# Fitting a minibinder to ribulose-phosphate 3-epimerase

The site on ribulose-phosphate 3-epimerase posed a mixed chemical problem. Its strands offered backbone groups in need of hydrogen bonds, its helices presented nonpolar side chains, and among these lay charged groups that are costly to bury without a partner. The starting design, a 64-residue minibinder, met this surface with two strands, a helix and adjoining loops. All structures and binding effects described here were model predictions, and experiments might show otherwise.

Target sequence: MHFVPNITFGHPVVESLRKQLGQDPFFDMHMMVSRPEQWVKPMAVAGANQYTFHLEATENPGALIKDIRENGMKVGLAIKPGTTVEYLAPWANQIDMALVMTVEPGFGGQKFMEDMMPKVHWLRTQFPTLDIEVDGGVGPDTVQKCAEAGANMIVSGSAIMKSDDPRSVINLLRNVCSEAAQKRSLDR

Starting binder sequence: MSKKDKFVALEFYVDLDKMSEEELKKFIEEVEKKIEEFKKAEIYVLKIAFYPSSLKILKPLEKQ

Predicted starting complex, target first:
Amino acid sequence: MHFVPNITFGHPVVESLRKQLGQDPFFDMHMMVSRPEQWVKPMAVAGANQYTFHLEATENPGALIKDIRENGMKVGLAIKPGTTVEYLAPWANQIDMALVMTVEPGFGGQKFMEDMMPKVHWLRTQFPTLDIEVDGGVGPDTVQKCAEAGANMIVSGSAIMKSDDPRSVINLLRNVCSEAAQKRSLDR
Amino acid sequence: MSKKDKFVALEFYVDLDKMSEEELKKFIEEVEKKIEEFKKAEIYVLKIAFYPSSLKILKPLEKQ
Repeated sequence: MHFVPNITFGHPVVESLRKQLGQDPFFDMHMMVSRPEQWVKPMAVAGANQYTFHLEATENPGALIKDIRENGMKVGLAIKPGTTVEYLAPWANQIDMALVMTVEPGFGGQKFMEDMMPKVHWLRTQFPTLDIEVDGGVGPDTVQKCAEAGANMIVSGSAIMKSDDPRSVINLLRNVCSEAAQKRSLDR
Repeated sequence: MSKKDKFVALEFYVDLDKMSEEELKKFIEEVEKKIEEFKKAEIYVLKIAFYPSSLKILKPLEKQ
């Protein structure tokens, strides 16, 4: 019997998914945990491509960014709804993606918080080339607002899973975001 | 557009406090099923969100 894996941090899940799905999918690990420093290397070894941690969860984001990159992963940096978006500014040029949560972390099924869109707009205005992701209650009825504010990456779950035609929903979300991104590129 | 763009991510949730070996196996099987169902939509990005169900404390940076 091999050692019992530490189920608390979930890297065996990532390892199993990578084994089953092959090398093509991009794995982004959204770590809604209080000590994100502990599992950078285990997640990299398990097959993650990106490590997304919460700004609120660490006292030293700079050191964590370096550790993630030294382990070969891209860096995502998330803020929860109550966190002022300007707190991302010191790190924005060192990360691959900023995540603006549009629901509270850790709770599925919450309603989209439209009042998070000014954060998205501010990030896009200040950092024109940064990848900006939104996560929480995003689907066909909210994606336009997100894209117009400046988001170019959409996290969706229930809107896709509950649809009669999930492929149609996925394609709608993709097209809204890609069209808005192209428009911003052309307007420059 | 590139087939490998990152515009849409499909998200699955893992509760770090409540995952037995049996639940882990069922979760992996469900993810595999959903990924196969959605392959024709060319989803490239898989987001795995890890949280403890007891997590209530990510709020200390909201003050000026």

Each step altered the current lead, meaning the best design up to that point, and was judged against it.

## Step 1: L24→W/Q64→I

In the binder's helix, L24 rested against target V13, while the binder's terminal Q64 only grazed target Y87. Weaker binding to the target was computed for the pair, and the starting design remained the current lead.

The variant could not be placed reliably on the target. Tryptophan may have been too bulky for the leucine's space, but neither substitution was tested alone.

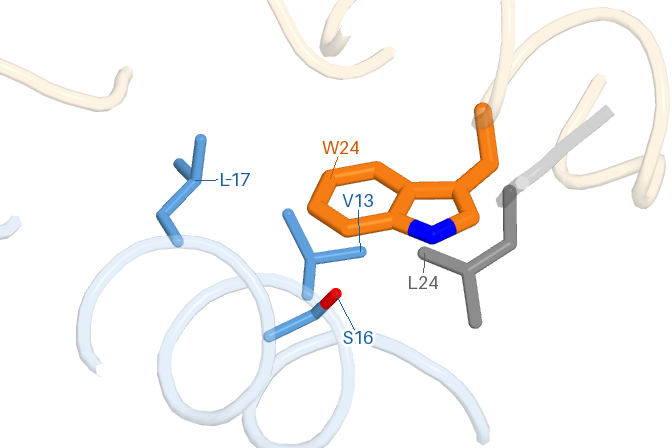
Binder L24→W is shown near target V13, S16 and L17, with the old side chain gray, the new one orange and target residues blue. Only one of the repeated predictions is pictured each time, with dashes for its possible hydrogen bonds; the text follows the consensus of the predictions, so the two can differ.

## Step 2: K6→F/L61→D

Both binder positions lay in loops, K6 against target F26 and M153, and L61 against target L55, E56, T83 and Y87. In this variant, the predicted interaction with the target was weakened, and the pair was dropped.

No dependable bound structure emerged. An aspartate near target E56 could have been repelled, although replacing the lysine might equally have mattered.

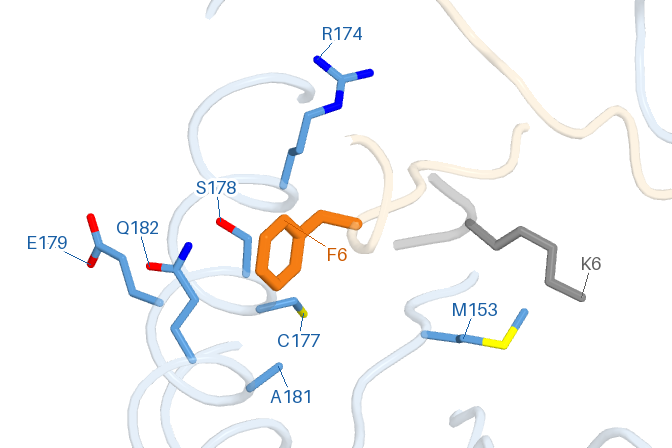
Binder K6→F is overlaid on the earlier design's pose, near target M153, R174, C177 and S178.

## Step 3: L10→K

L10, on the binder's first strand, nestled against target I160 and M161. With L10→K, the modelled complex seemed much more loosely bound, so leucine stayed.

The binder's position became uncertain. Lysine probably suited this nonpolar patch poorly, because its charge would have lost water without gaining a partner.

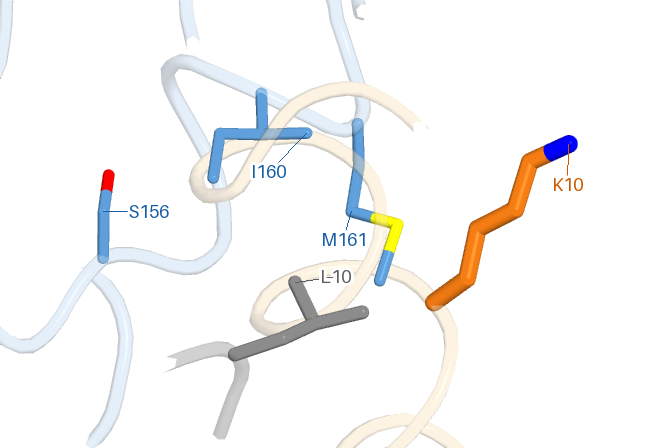
Binder L10→K is superimposed on the earlier pose beside target S156, I160 and M161.

## Step 4: K59→W

Binder loop residue K59 made only glancing contact with target K80. Predicted affinity diminished sharply versus the current lead, and the substitution was discarded.

The model settled on no trustworthy arrangement, and the lysine's faint contact did not explain so large a loss.

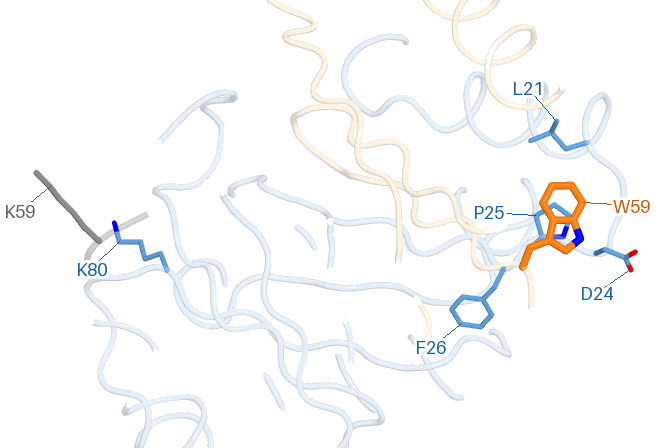
Binder K59→W is laid onto the earlier pose, with target L21, D24, P25, F26 and K80.

## Step 5: F7→Y/A9→P

Binder F7, in the loop before the first strand, touched target N152, R174, C177 and S178 and shared a backbone hydrogen bond with target I154. Within that strand, A9 touched target V155 and paired with the backbone of target I154 and S156. With both substitutions, the binder was predicted to hold the target less firmly, and neither was kept.

New contacts could not be assigned reliably. Proline lacks the amide hydrogen used in strand pairing, which made it a plausible, though unproven, cause.

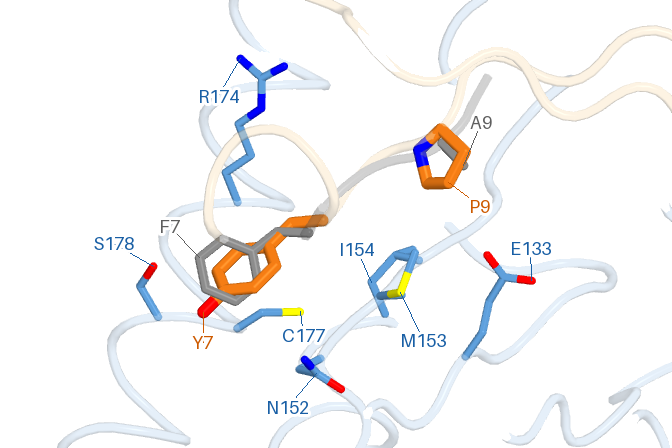
Binder F7→Y/A9→P appears with target N152, M153, I154, R174 and S178.

## Step 6: I35→Y

I35, in the binder's helix, leaned on target L21. The model indicated improved binding to the target, and the I35→Y variant became the current lead.

Tyrosine kept the contact with target L21 and also reached target P25, so its ring probably covered more nonpolar surface. Elsewhere, binder E11 and E32 gained hydrogen bonds to target H30 and Q20, respectively. Binder F7 and A9 lost their respective contacts with target R174 and V155, and binder E11 lost its backbone bond to target S156.

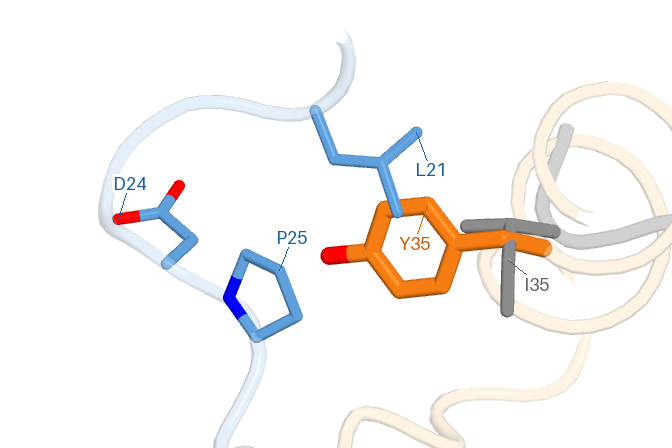
Binder I35→Y is shown beside target L21, D24 and P25.

## Step 7: K47→R/A49→G

On the binder's second strand, K47 formed salt bridges with target D28 and E133 and lay against target H30 and V155. Binder A49 also touched that histidine. The calculation gave weaker binding to the target, leaving the current lead unchanged.

Arginine kept both bridges and added one to target D135 but lost target V155, while glycine merely brushed target H30 and M32. Poorer packing or a more flexible strand may have outweighed the added charge pairing.

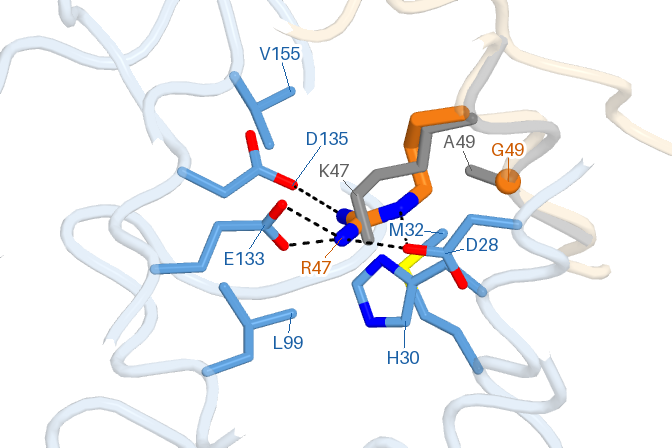
Binder K47→R/A49→G is shown among target D28, H30, M32, E133, D135 and V155.

## Step 8: K59→V

In the current lead, binder K59 had no persistent contact with the target. In the K59→V variant, the predicted interaction was greatly weakened, and lysine was retained.

No reliable placement was found, and contacts offered no explanation. Since tryptophan had fared similarly, the loop may have tolerated a nonpolar residue poorly here.

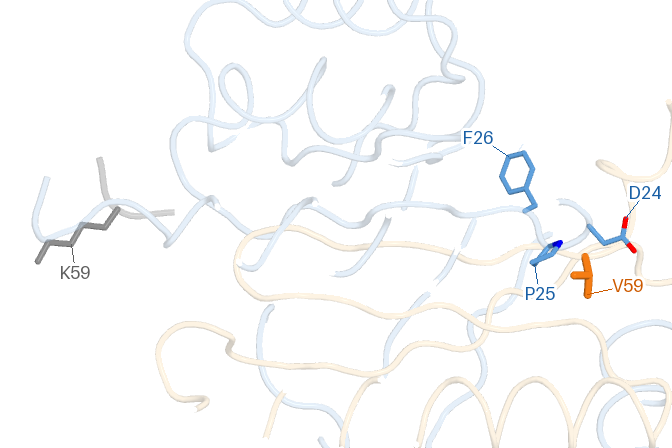
Binder K59→V is overlaid on the earlier pose near target D24, P25 and F26.

## Step 9: A9→F

Binder A9 paired through its backbone with target I154 and S156. With A9→F, the modelled complex seemed far more loosely bound, and alanine stayed.

Phenylalanine preserved that pairing and pressed against target E133, M153 and V155. Among other shifts, binder E42 lost its backbone bond to target R174. Despite its added contacts, the ring may have crowded the target's strands or screened the glutamate from water.

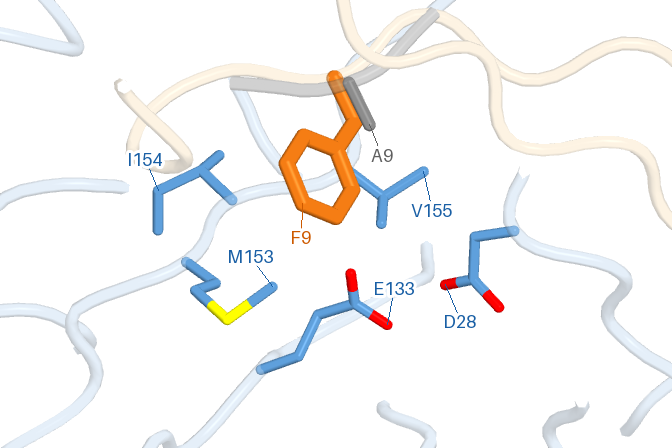
Binder A9→F appears among target D28, E133, M153, I154 and V155.

## Step 10: I43→H/L61→I

Binder I43, in the loop after the helix, lay against target I170, whereas binder L61 by now had no stable partner. Predicted affinity diminished versus the current lead, so the pair was set aside.

Neither new residue engaged the target consistently, and backbone bonds from binder A41 to target R174 and from binder Y44 to target F26 disappeared. The more polar histidine may have loosened this loop, although its effect was not isolated.

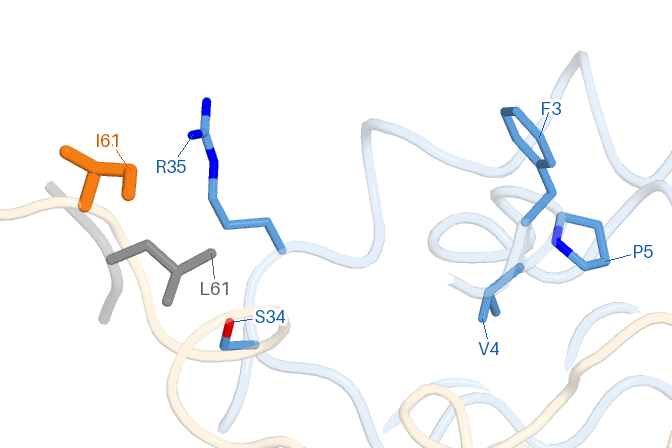
Binder L61→I is drawn with target F3, V4, P5, S34 and R35.

## Step 11: A9→Y

Binder A9 still made its backbone hydrogen bonds to target I154 and S156. With A9→Y, the binder was predicted to hold the target much less firmly, and the substitution was rejected.

Like phenylalanine, tyrosine kept those bonds and met target E133, M153 and V155. Binder K6 lost contact with target F26, and binder E11 lost its bond to target H30. The similar outcomes of both rings suggested a shortage of room.

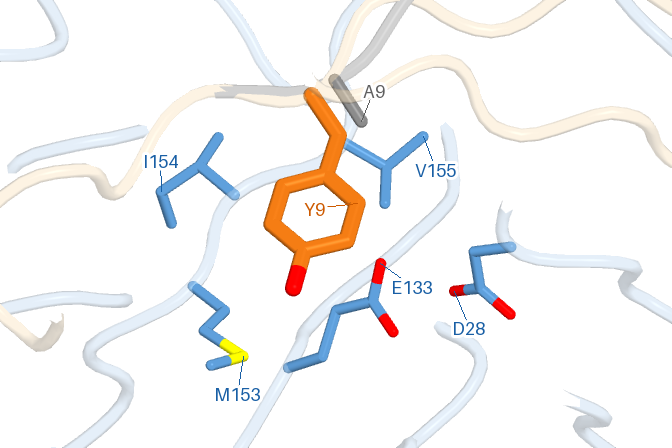
Binder A9→Y is shown with target D28, E133, M153, I154 and V155.

## Step 12: S54→V/L61→I

Neither of these binder loop residues had a lasting target contact in the current lead. The model indicated impaired binding to the target, and neither substitution was carried forward.

Valine reached target V33, while isoleucine touched target L55, E56 and Y87 and made backbone hydrogen bonds to target T83 and T84. However, binder I28 lost target S16 and Q20, and binder E11 lost its bond to target H30. Engaging the loop this way may have cost a better fit elsewhere.

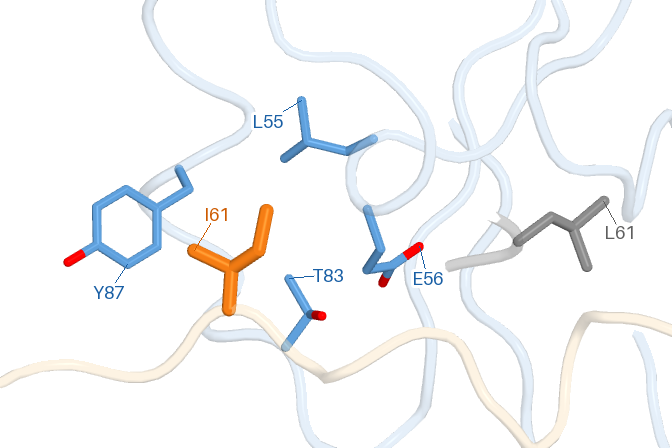
Binder L61→I appears near target L55, E56, T83 and Y87, with the old binder laid onto the new pose.

## Step 13: D5→S/I43→E

In the binder's loops, D5 formed a salt bridge with target R174, and I43 touched target I170. Weaker binding to the target was computed, and the current lead stood.

Serine scarcely reached target R174. Glutamate formed a salt bridge with target R167 and a backbone bond to target R174, but left target I170. Both replacements of binder I43 had thus lost this nonpolar contact, hinting at its value, though each had come with another substitution.

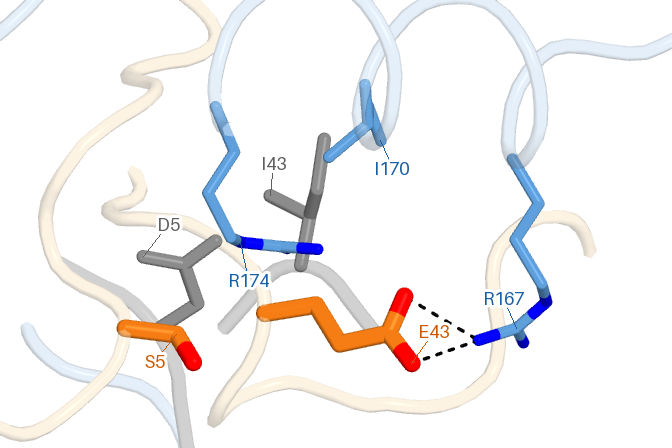
Binder D5→S/I43→E is shown with target R167, I170 and R174.

## Step 14: F7→R/L58→W

Binder F7 touched target N152 and paired with the backbone of target I154, while L58, in the binder's C-terminal loop, touched target A57. In this variant, the predicted interaction was greatly strengthened, and it became the current lead.

Arginine kept the backbone pairing and hydrogen-bonded to target S178 and the backbone of target R174, despite the latter's like charge. Tryptophan spread across target M32, H54, K80 and P105, and binder Y44 gained packing against target P25 and F26. The new hydrogen bonds, the broad indole ring or both could have supplied the gain.

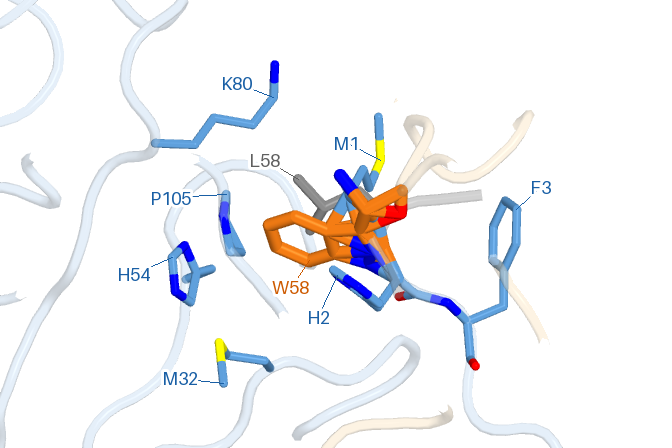
Binder L58→W appears near target M32, H54, K80 and P105, with the old binder superimposed on the new pose.

## Step 15: K59→V

Binder K59, now next to W58, still lacked a regular target partner. With K59→V, the modelled complex seemed much more loosely bound, and lysine stayed.

The binder shifted, with valine touching target F27 and pairing with the backbone of target D28. Binder W58 lost target H54 and K80, and binder V14 lost target V13. A nonpolar residue here may have encouraged a competing arrangement of the loop.

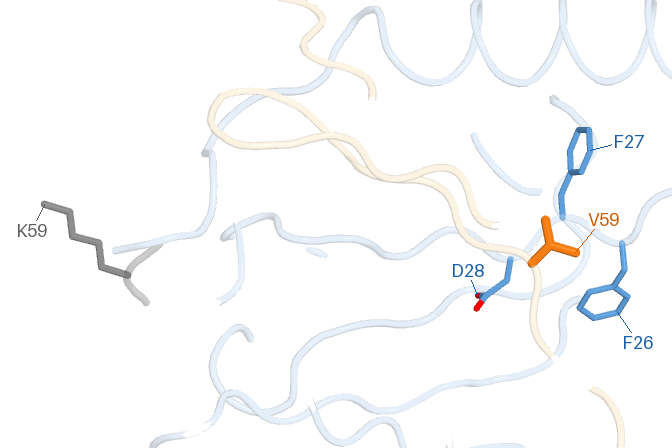
Binder K59→V appears beside target F26, F27 and D28, with the old binder overlaid on the new pose.

## What the predictions favored

The best design came from step 14 and carried F7→R/I35→Y/L58→W. It had a confidently modelled interface and was predicted to bind far better than the start.

Final binder sequence: MSKKDKRVALEFYVDLDKMSEEELKKFIEEVEKKYEEFKKAEIYVLKIAFYPSSLKIWKPLEKQ

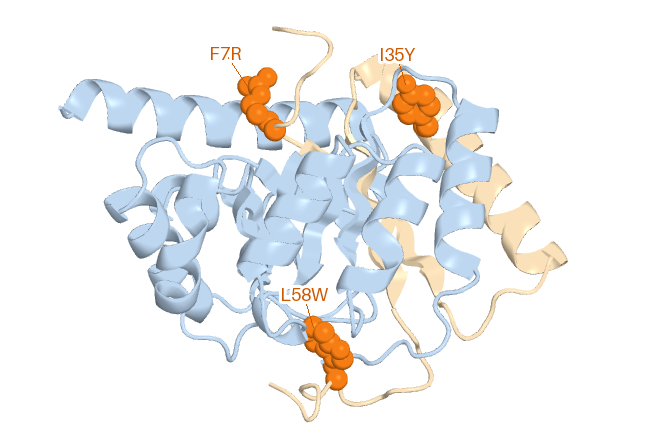
The whole complex shows the target in pale blue, the binder in pale orange and the side chains from F7→R/I35→Y/L58→W as orange spheres.

The predictions favored a binder anchored by backbone pairing, with positions 7 and 9 along target I154 and S156, and positions 44, 46, 48 and 50 along target F26 to M32. Nonpolar binder side chains supported this frame: L10 on target I160 and M161, I43 on target I170, and F50 around target M29 and M31. Binder K47 supplied a positive charge for target D28 and E133. Tyrosine at binder position 35 suited target L21 and P25, while a long hydrogen-bond donor at 7 and a broad aromatic ring at 58 were favored as a pair.

The clearest things to avoid in the binder were aromatic bulk in place of the small A9, lysine at position 10, and nonpolar replacements for K59. Added contacts alone were a poor guide, since several variants gained them while predicted binding fell.